Q: The target is the esterase TesA from Alphaproteobacteria: MGFLSEISLFRYGASRALRKLCVAIAASVALTVPALAENITIAALGDSLTQGYGLPQEEGFVPQLQAWLSAQGAEATLINAGVSGDTTAGGLSRVAWTLTDDVDAMIVALGGNDLLRGIAPEVSRANLVGILDAAQQKGVPVMLVGVPAPNNYGPEYKAAFDAIYPELATQYEALHFESFLSAITERQDMQGAMRIYMQPDGIHPSAKGVALIVEAMGPSVLELISRAR
The starting design is an 83-residue minibinder: MTEEEKRIKKIEKIINKEFKNGFDINPEKIKQMKEEYGLDDEGMLFVASMFMNVRKELPKNASEEEIKRFREMMKELSKYISF

Co-folded model of the target and the binder:
Amino acid sequence: MGFLSEISLFRYGASRALRKLCVAIAASVALTVPALAENITIAALGDSLTQGYGLPQEEGFVPQLQAWLSAQGAEATLINAGVSGDTTAGGLSRVAWTLTDDVDAMIVALGGNDLLRGIAPEVSRANLVGILDAAQQKGVPVMLVGVPAPNNYGPEYKAAFDAIYPELATQYEALHFESFLSAITERQDMQGAMRIYMQPDGIHPSAKGVALIVEAMGPSVLELISRAR
Amino acid sequence: MTEEEKRIKKIEKIINKEFKNGFDINPEKIKQMKEEYGLDDEGMLFVASMFMNVRKELPKNASEEEIKRFREMMKELSKYISF
């Protein structure tokens, strides 16, 4: 009547209070384990628009977007991977080093220099495919920022170039933001907007212009953050 | 008036003189303006910017030669303007 009788009583009846305590502790631990949003790291791969050309450090796109995200309560950190003058080829050459193991998401804003140089749209597309392949291999969600071609290159060039961004975004299940500068360039008072929201060179945004861009792009960046979690 | 504002006004006067009826696609004129007006690279950046913002659109049926001239203009301007 010794050892086996004590084990049976412990397993079945006498340990009921202990099982209730274990369930209560497990439930309390589950209730006290917060669903914390981990900080995510976003690499902003781009050109002078991303880099913040012509602006004080704190007034550029990356610092302003960081501040905007923090004001929304987002747990994210931005890495400025903008290089002034970069084409899609320049971005491709850097993407492997940009995608360090701690990068959880990427914003890709390239193609403006491709357009300025008249680079063939199929070349720009191939470079962006290489960038998107690199991100996909690492499981890094992307937001692809578009660049509208001007009409002056002719309708075939414009159609081919403009199609790159929505088509690749669909193919790679990436977020698509139509244009980096659209918040400024789509205003009804274009001439007044250029004076306030653009630098004197007419292609780089002022600090106030960056604030408009961030307000427009910020909700899409929040969606990118959601995908990276 | 800041030094930058004075420079911008000076360049605006040059542009208004040269392109009174809007910008034409003239790569040779762009090559000449830097020397003729003694413009530095920053002055040529502003000329390039003004062209980009006020240039005449080519029609849908623009000839291959007109498109080629536009590409030559952009190649010349890309020496001074970039993202």
How does it sit?

A: All structures and binding effects here are model predictions, so experiments could show otherwise. The binder's last residue, F83, nestles among target D47, L49, G112, L116 and I203. Helices 1 and 3 meet target P200, with helix 3 also reaching D201 and L116. The following loop runs along target N151 and N152, and helix 4 covers target Y153.

Q: The first mutant is N53F/R71K/F83L. Binder N53 grazes target M194 and G202, R71 rests on target Y153 and Y157, and F83 fills its pocket. Is binding increased, decreased or unchanged?

A: Decreased, in the prediction. No reliable pose emerges, so the new contacts are unknown. Leucine may fill the pocket less fully than phenylalanine, though any of the mutations could contribute.

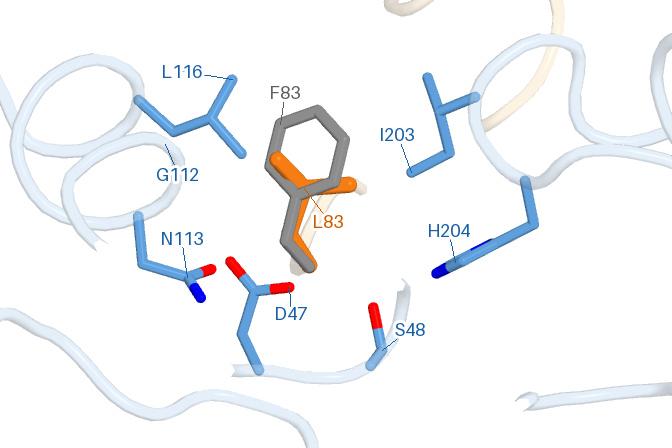
F83L, old side chain in gray and new in orange, with target residues including D47, L116 and I203 in blue. In every panel, a dashed line is a polar contact in that particular model; the discussion ignores those that don't recur across predictions.

Q: Does L45Y/L58N/F83T weaken the interaction? Besides the pocket residue, it replaces L45, against target D201, and L58, against target N152.

A: Yes, it is predicted to weaken it greatly, leaving the binder's placement uncertain. Small, polar threonine is probably a poor substitute for a ring among nonpolar side chains.

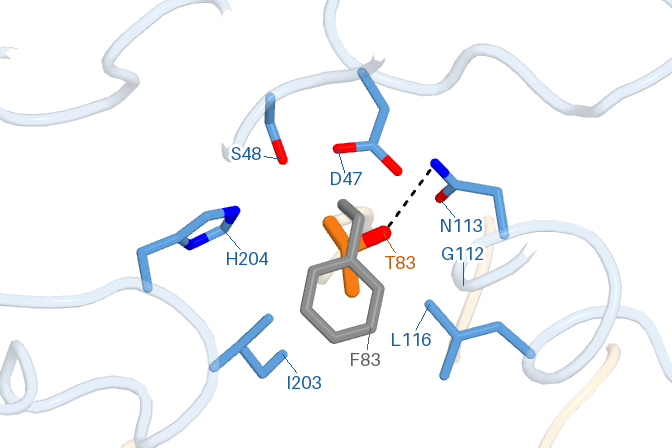
F83T amid target D47, L116, I203 and H204.

Q: In N53D/I81K, the old N53 only brushes the target, while I81 leans on target I203. Is binding diminished?

A: Yes, predicted binding is diminished. Without a trustworthy pose, one can only infer that lysine's charge suits the nonpolar I203 badly, or that aspartate is unwelcome near target D201.

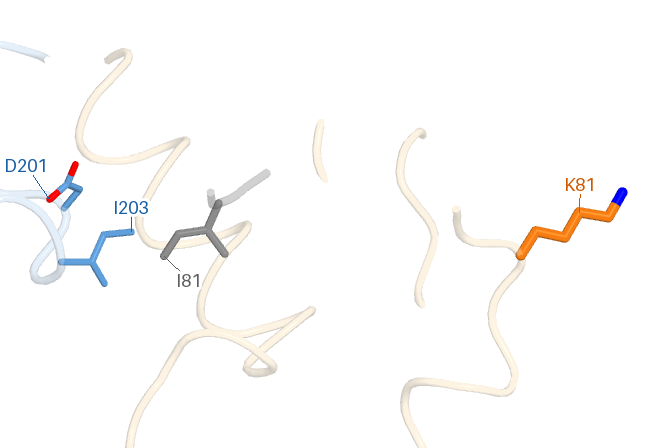
I81K laid onto the starting pose, beside target D201 and I203.

Q: Binder S49 hydrogen-bonds to the backbone of target D201, and E57 to target N151. How would you classify the effect of S49V/E57D?

A: As a decrease in modelled binding, with no dependable pose. Valine lacks serine's hydroxyl and aspartate is shorter than glutamate, so both bonds may suffer.

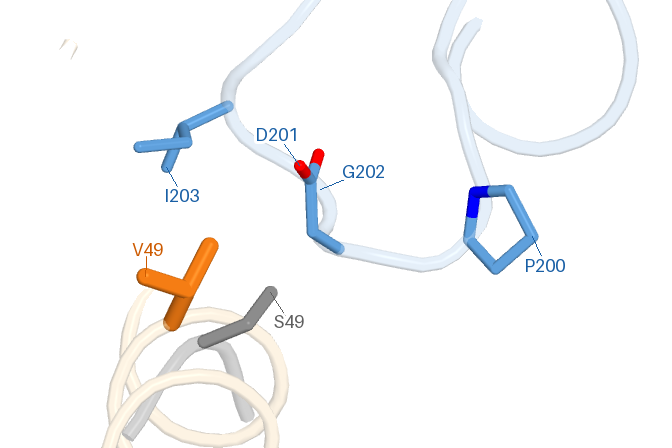
S49V laid onto the starting pose, beside target P200, D201 and G202.

Q: M52Q/R55P/F70Y alters M52, on target L116, R55, on target N152, and F70, on target N152 and Y153. Does it weaken the interaction?

A: Yes, the computed interaction weakens, and the new contacts cannot be assigned. Added polarity at 52 and 70 may spoil close packing, or proline may distort the loop.

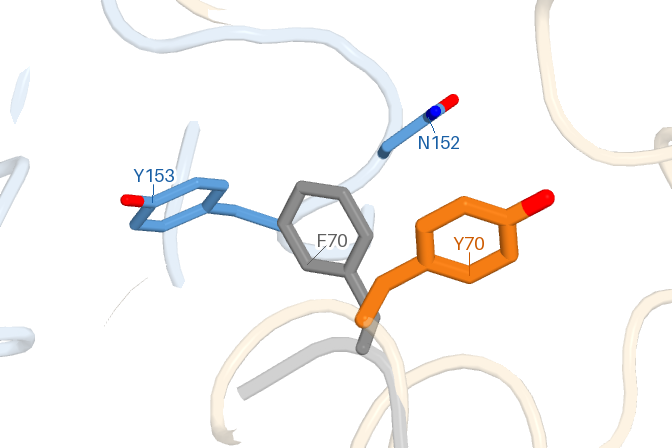
F70Y next to target N152 and Y153.

Q: Is binding diminished in L45K/V54G? Binder L45 touches target D201, and V54 has no lasting target contact.

A: No; it is predicted to be greatly enhanced, and this becomes the template, the design that takes further mutations. K45 still meets D201, plausibly with favorable charge pairing. G54 has no lasting contact either but may let the loop settle. Binder L58 gains a backbone hydrogen bond to target N152, while S49 and M52 reach target G202 and P150, respectively. F46 eases off target P200. Neither mutation can be credited alone.

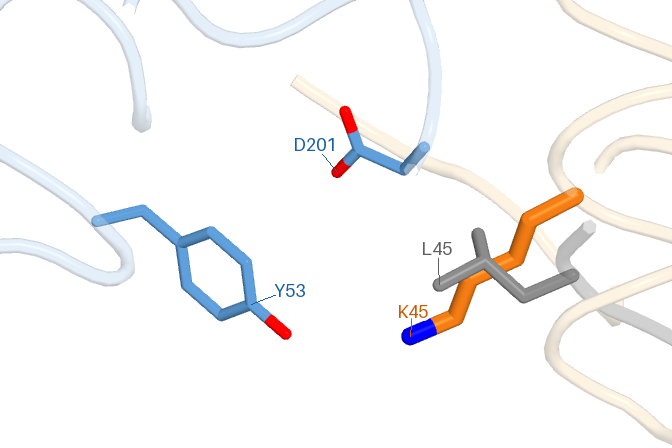
L45K beside target Y53 and D201.

Q: Binder E12 skims target Q191, while K56 and L58 bond to target N152 through their backbones. Does E12V/K56E/L58I leave binding increased, decreased or unchanged?

A: Sharply decreased, by prediction. Both bonds survive and binder F51 adds another, while V12 has no stable contact and M52 leaves target P150. These small shifts hardly explain the drop; charge reversal or isoleucine's branching might strain the loop.

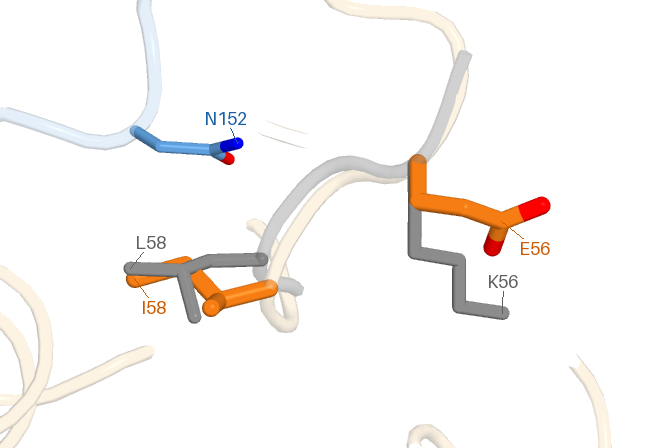
L58I and K56E around target N152.

Q: Does R55Q/K56S weaken the interaction? In the template, R55 grazes target Q191 and M194, and K56 has its backbone bond to target N152.

A: Yes, it is expected to weaken it considerably. S56 keeps the bond, Q55 brushes target M190 and Q191, and binder I67 loses target Y153. Removing two positive charges may matter, but the contacts offer no clear cause.

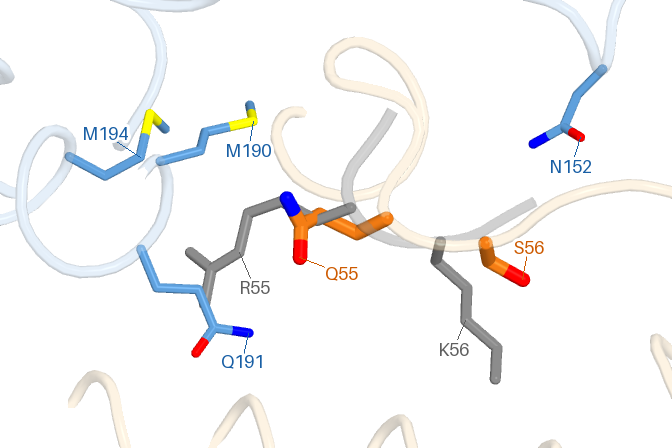
R55Q and K56S with target N152, M190, Q191 and M194.

Q: E12F/M52L/R71Q replaces E12, near target Q191, M52, on target L115, L116 and P150, and R71, on target Y153 and Y157. Is binding diminished?

A: Yes, diminished in the model. F12 still only skims Q191, and L52 retains just L116. Q71 preserves arginine's contact with Y153 and bond to its backbone, but loses Y157. The shorter side chains at 52 and 71 probably cover too little nonpolar surface.

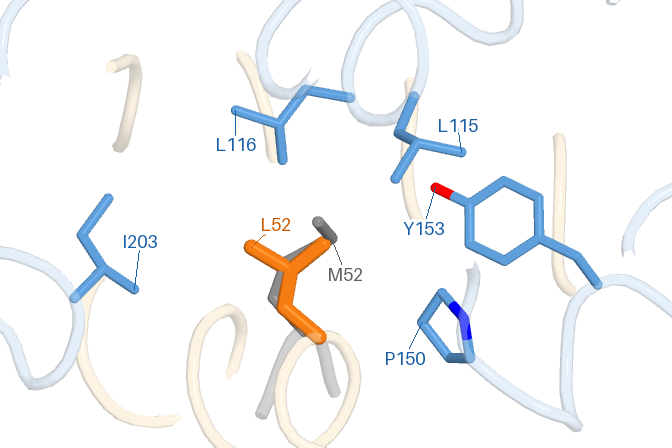
M52L facing target L115, L116 and P150.

Q: Binder E4 lies against target P200, K45 against D201, and F70 against N152 and Y153. Classify the effect of E4F/K45I/F70Q.

A: Predicted binding is much decreased, and no pose is convincing. Losing the ring beside Y153 and the positive charge near D201 are both plausible causes.

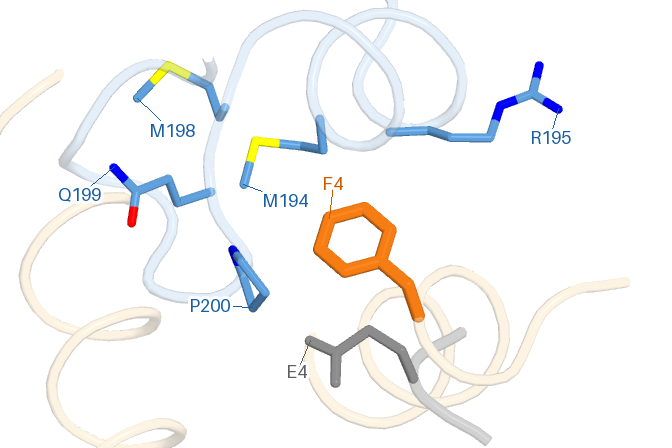
E4F near target M198, Q199 and P200.

Q: Does E5D/K45R/M52W weaken the interaction? Binder E5 just reaches target R195, K45 meets D201, and M52 spans L115, L116 and P150.

A: No, the modelled interaction tightens, making this the template. W52 keeps methionine's partners and adds target I203. D5 still grazes R195, R45 has no persistent contact, S49 leaves target G202, and E57 loses its bond to target N151. Tryptophan's broad ring on a hydrophobic patch is the likeliest benefit, although it is not tested alone.

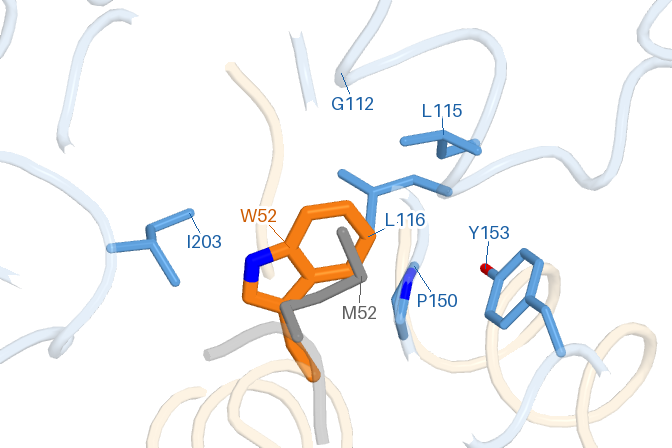
M52W facing target L115, L116, P150 and I203.

Q: R45K/W52M/K56P changes the free R45, the W52 on that patch, and K56, bonded to target N152. Is binding diminished?

A: Yes, heavily, according to the prediction. K45 brushes target Y53 and D201, and M52 holds only target L115 and L116. P56 keeps the backbone bond to N152, and binder F51 gains one, but L58 loses its own. Reduced hydrophobic coverage and a stiffer loop may both contribute.

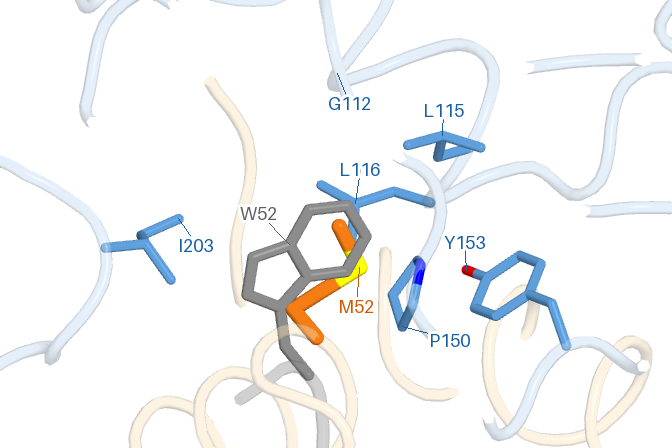
W52M with target L115, L116, P150 and I203.

Q: Binder S78 touches target L116, and the S82 backbone bonds to target H204. F83 occupies its pocket, with backbone bonds to target G85 and N113. Is binding increased, decreased or unchanged by S78F/S82N/F83N?

A: Strongly decreased, as computed, with no reliable placement. Asparagine probably cannot replace the buried ring, consistent with the leucine and threonine mutants. A bulky F78 might also crowd L116.

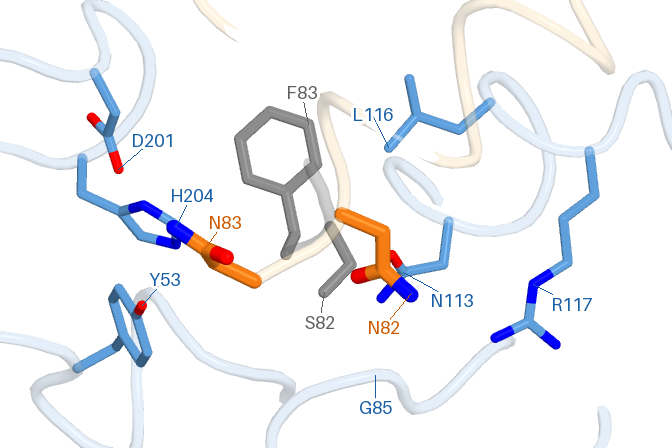
F83N and S82N laid onto the template's pose, near target G85, N113 and H204.

Q: In R45K/F46L/R71M, the old R45 has no regular partner, F46 grazes target P200, and R71 lies on target Y153 and Y157, bonding to the Y153 backbone. Does the interaction weaken?

A: No, it is predicted to tighten, and all three mutations enter the template. K45 lightly touches target Y53 and D201, as L46 does P200. M71 gives up the hydrogen bond but keeps both tyrosines. A flexible, uncharged chain may suit those rings, though the other mutations could share the credit.

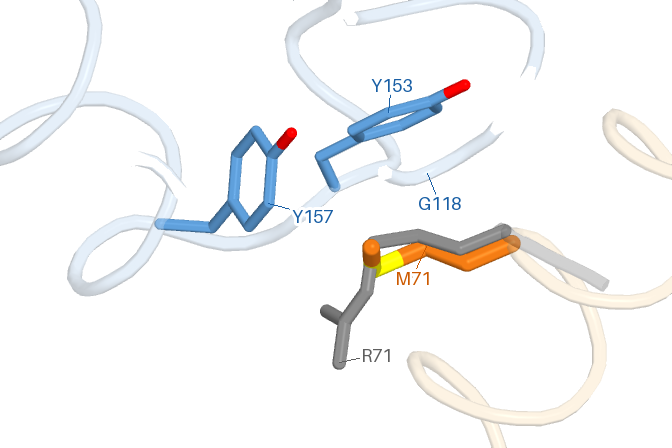
R71M beside target G118, Y153 and Y157.

Q: Is binding diminished in E4N/M71F/I81L? Binder E4 rests on target P200, M71 on the two tyrosines, and I81 on target L116 and I203.

A: Yes, modelled binding is diminished. N4 scarcely reaches P200, while F71 and L81 keep their partners. Binder F51 and M74 gain contacts, but L58 stops packing against target N152, and I67 leaves target Y153 and G154. A rigid ring at 71 may displace helix 4.

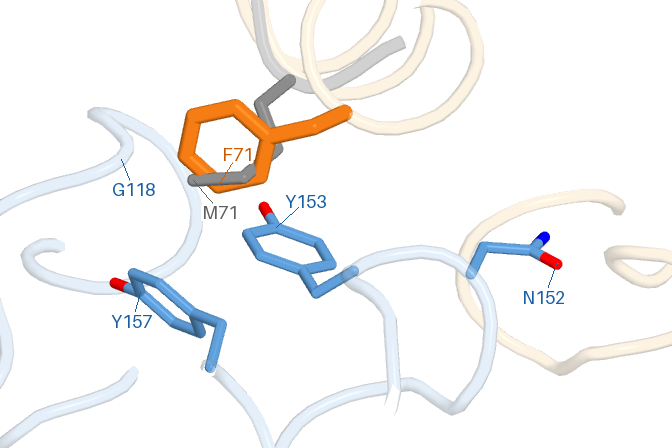
M71F with target N152, Y153 and Y157.

Q: L58S/M71Y replaces the same methionine, along with L58, which both touches and bonds to target N152. How is its effect classified?

A: As a large predicted decrease. S58 stays against N152 but bonds to the target N151 backbone instead, and Y71 adds target G118. Other contacts appear too, yet binder K75 and S78 lose target R117 and L116. Again a ring may shift helix 4, and serine lacks leucine's bulk.

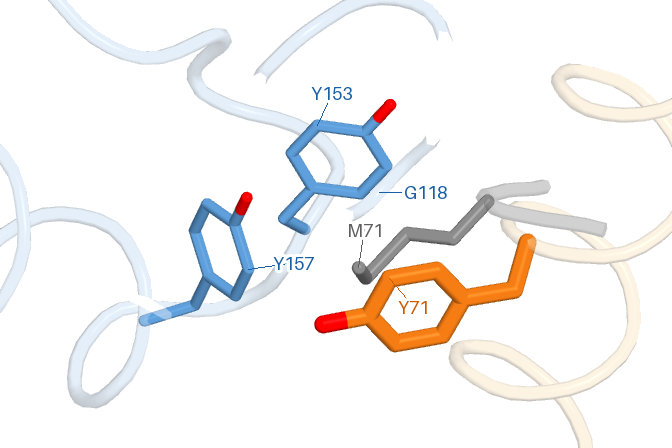
M71Y near target G118, Y153 and Y157.

Q: Does S49M/E57N/L58Y weaken the interaction? Binder S49 bonds to the target D201 backbone, E57 skims target N151 and N152, and L58 holds N152.

A: Yes, severely, in the prediction. M49 touches target D201 and G202 without that bond. N57 bonds to N152 and Y58 to the N151 backbone, but the backbone bonds from binder positions 56 and 58 to N152 vanish, and I67 leaves target G154. The replacements apparently fail to compensate.

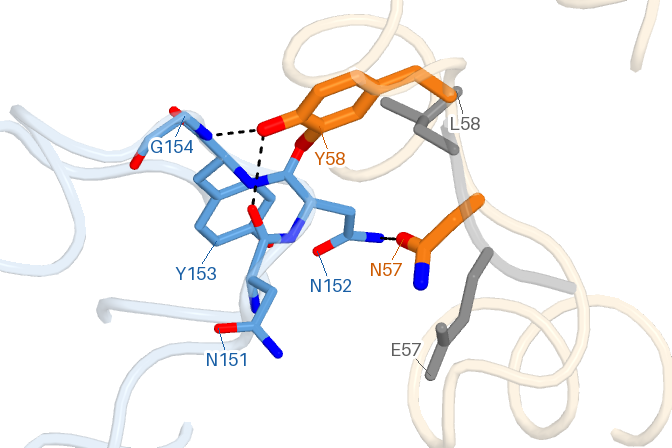
L58Y and E57N along target N151, N152 and Y153.

Q: Which design is best overall?

A: The template carrying E5D/L45K/F46L/M52W/V54G/R71M, which has a confidently modelled interface and is predicted to bind far better than the start: MTEEDKRIKKIEKIINKEFKNGFDINPEKIKQMKEEYGLDDEGMKLVASMFWNGRKELPKNASEEEIKRFMEMMKELSKYISF

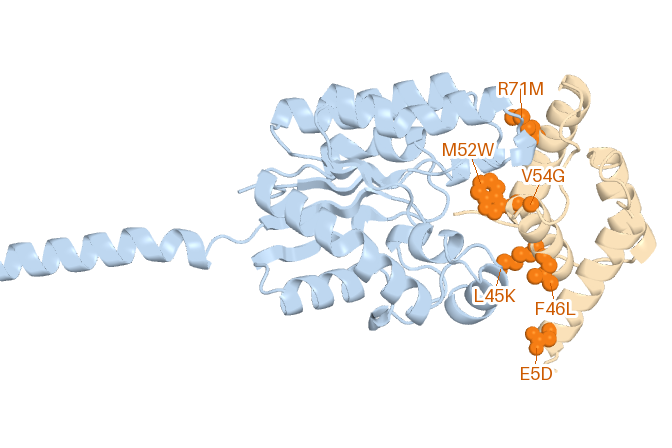
The final complex, with the target pale blue, the binder pale orange and side chains differing from the start as orange spheres.

Q: What does this target want from a binder?

A: Since the mutations come in groups, individual preferences are inferences. The predictions favor hydrophobic coverage: binder F83 in the pocket, W52 over target L115, L116 and P150, I81 beside target I203, and F70 with a flexible M71 around target Y153. They also favor a small S49 bonding to the target D201 backbone, lysine at 45 nearby, and a loop with G54, R55, K56 and L58 that offers backbone bonds to target N152.

They disfavor smaller or polar residues at 83, polar replacements at 70 and 81, leucine or glutamine at 52, aromatic rings at 71, and substitutions at 49, 56 or 58, even where new contacts form.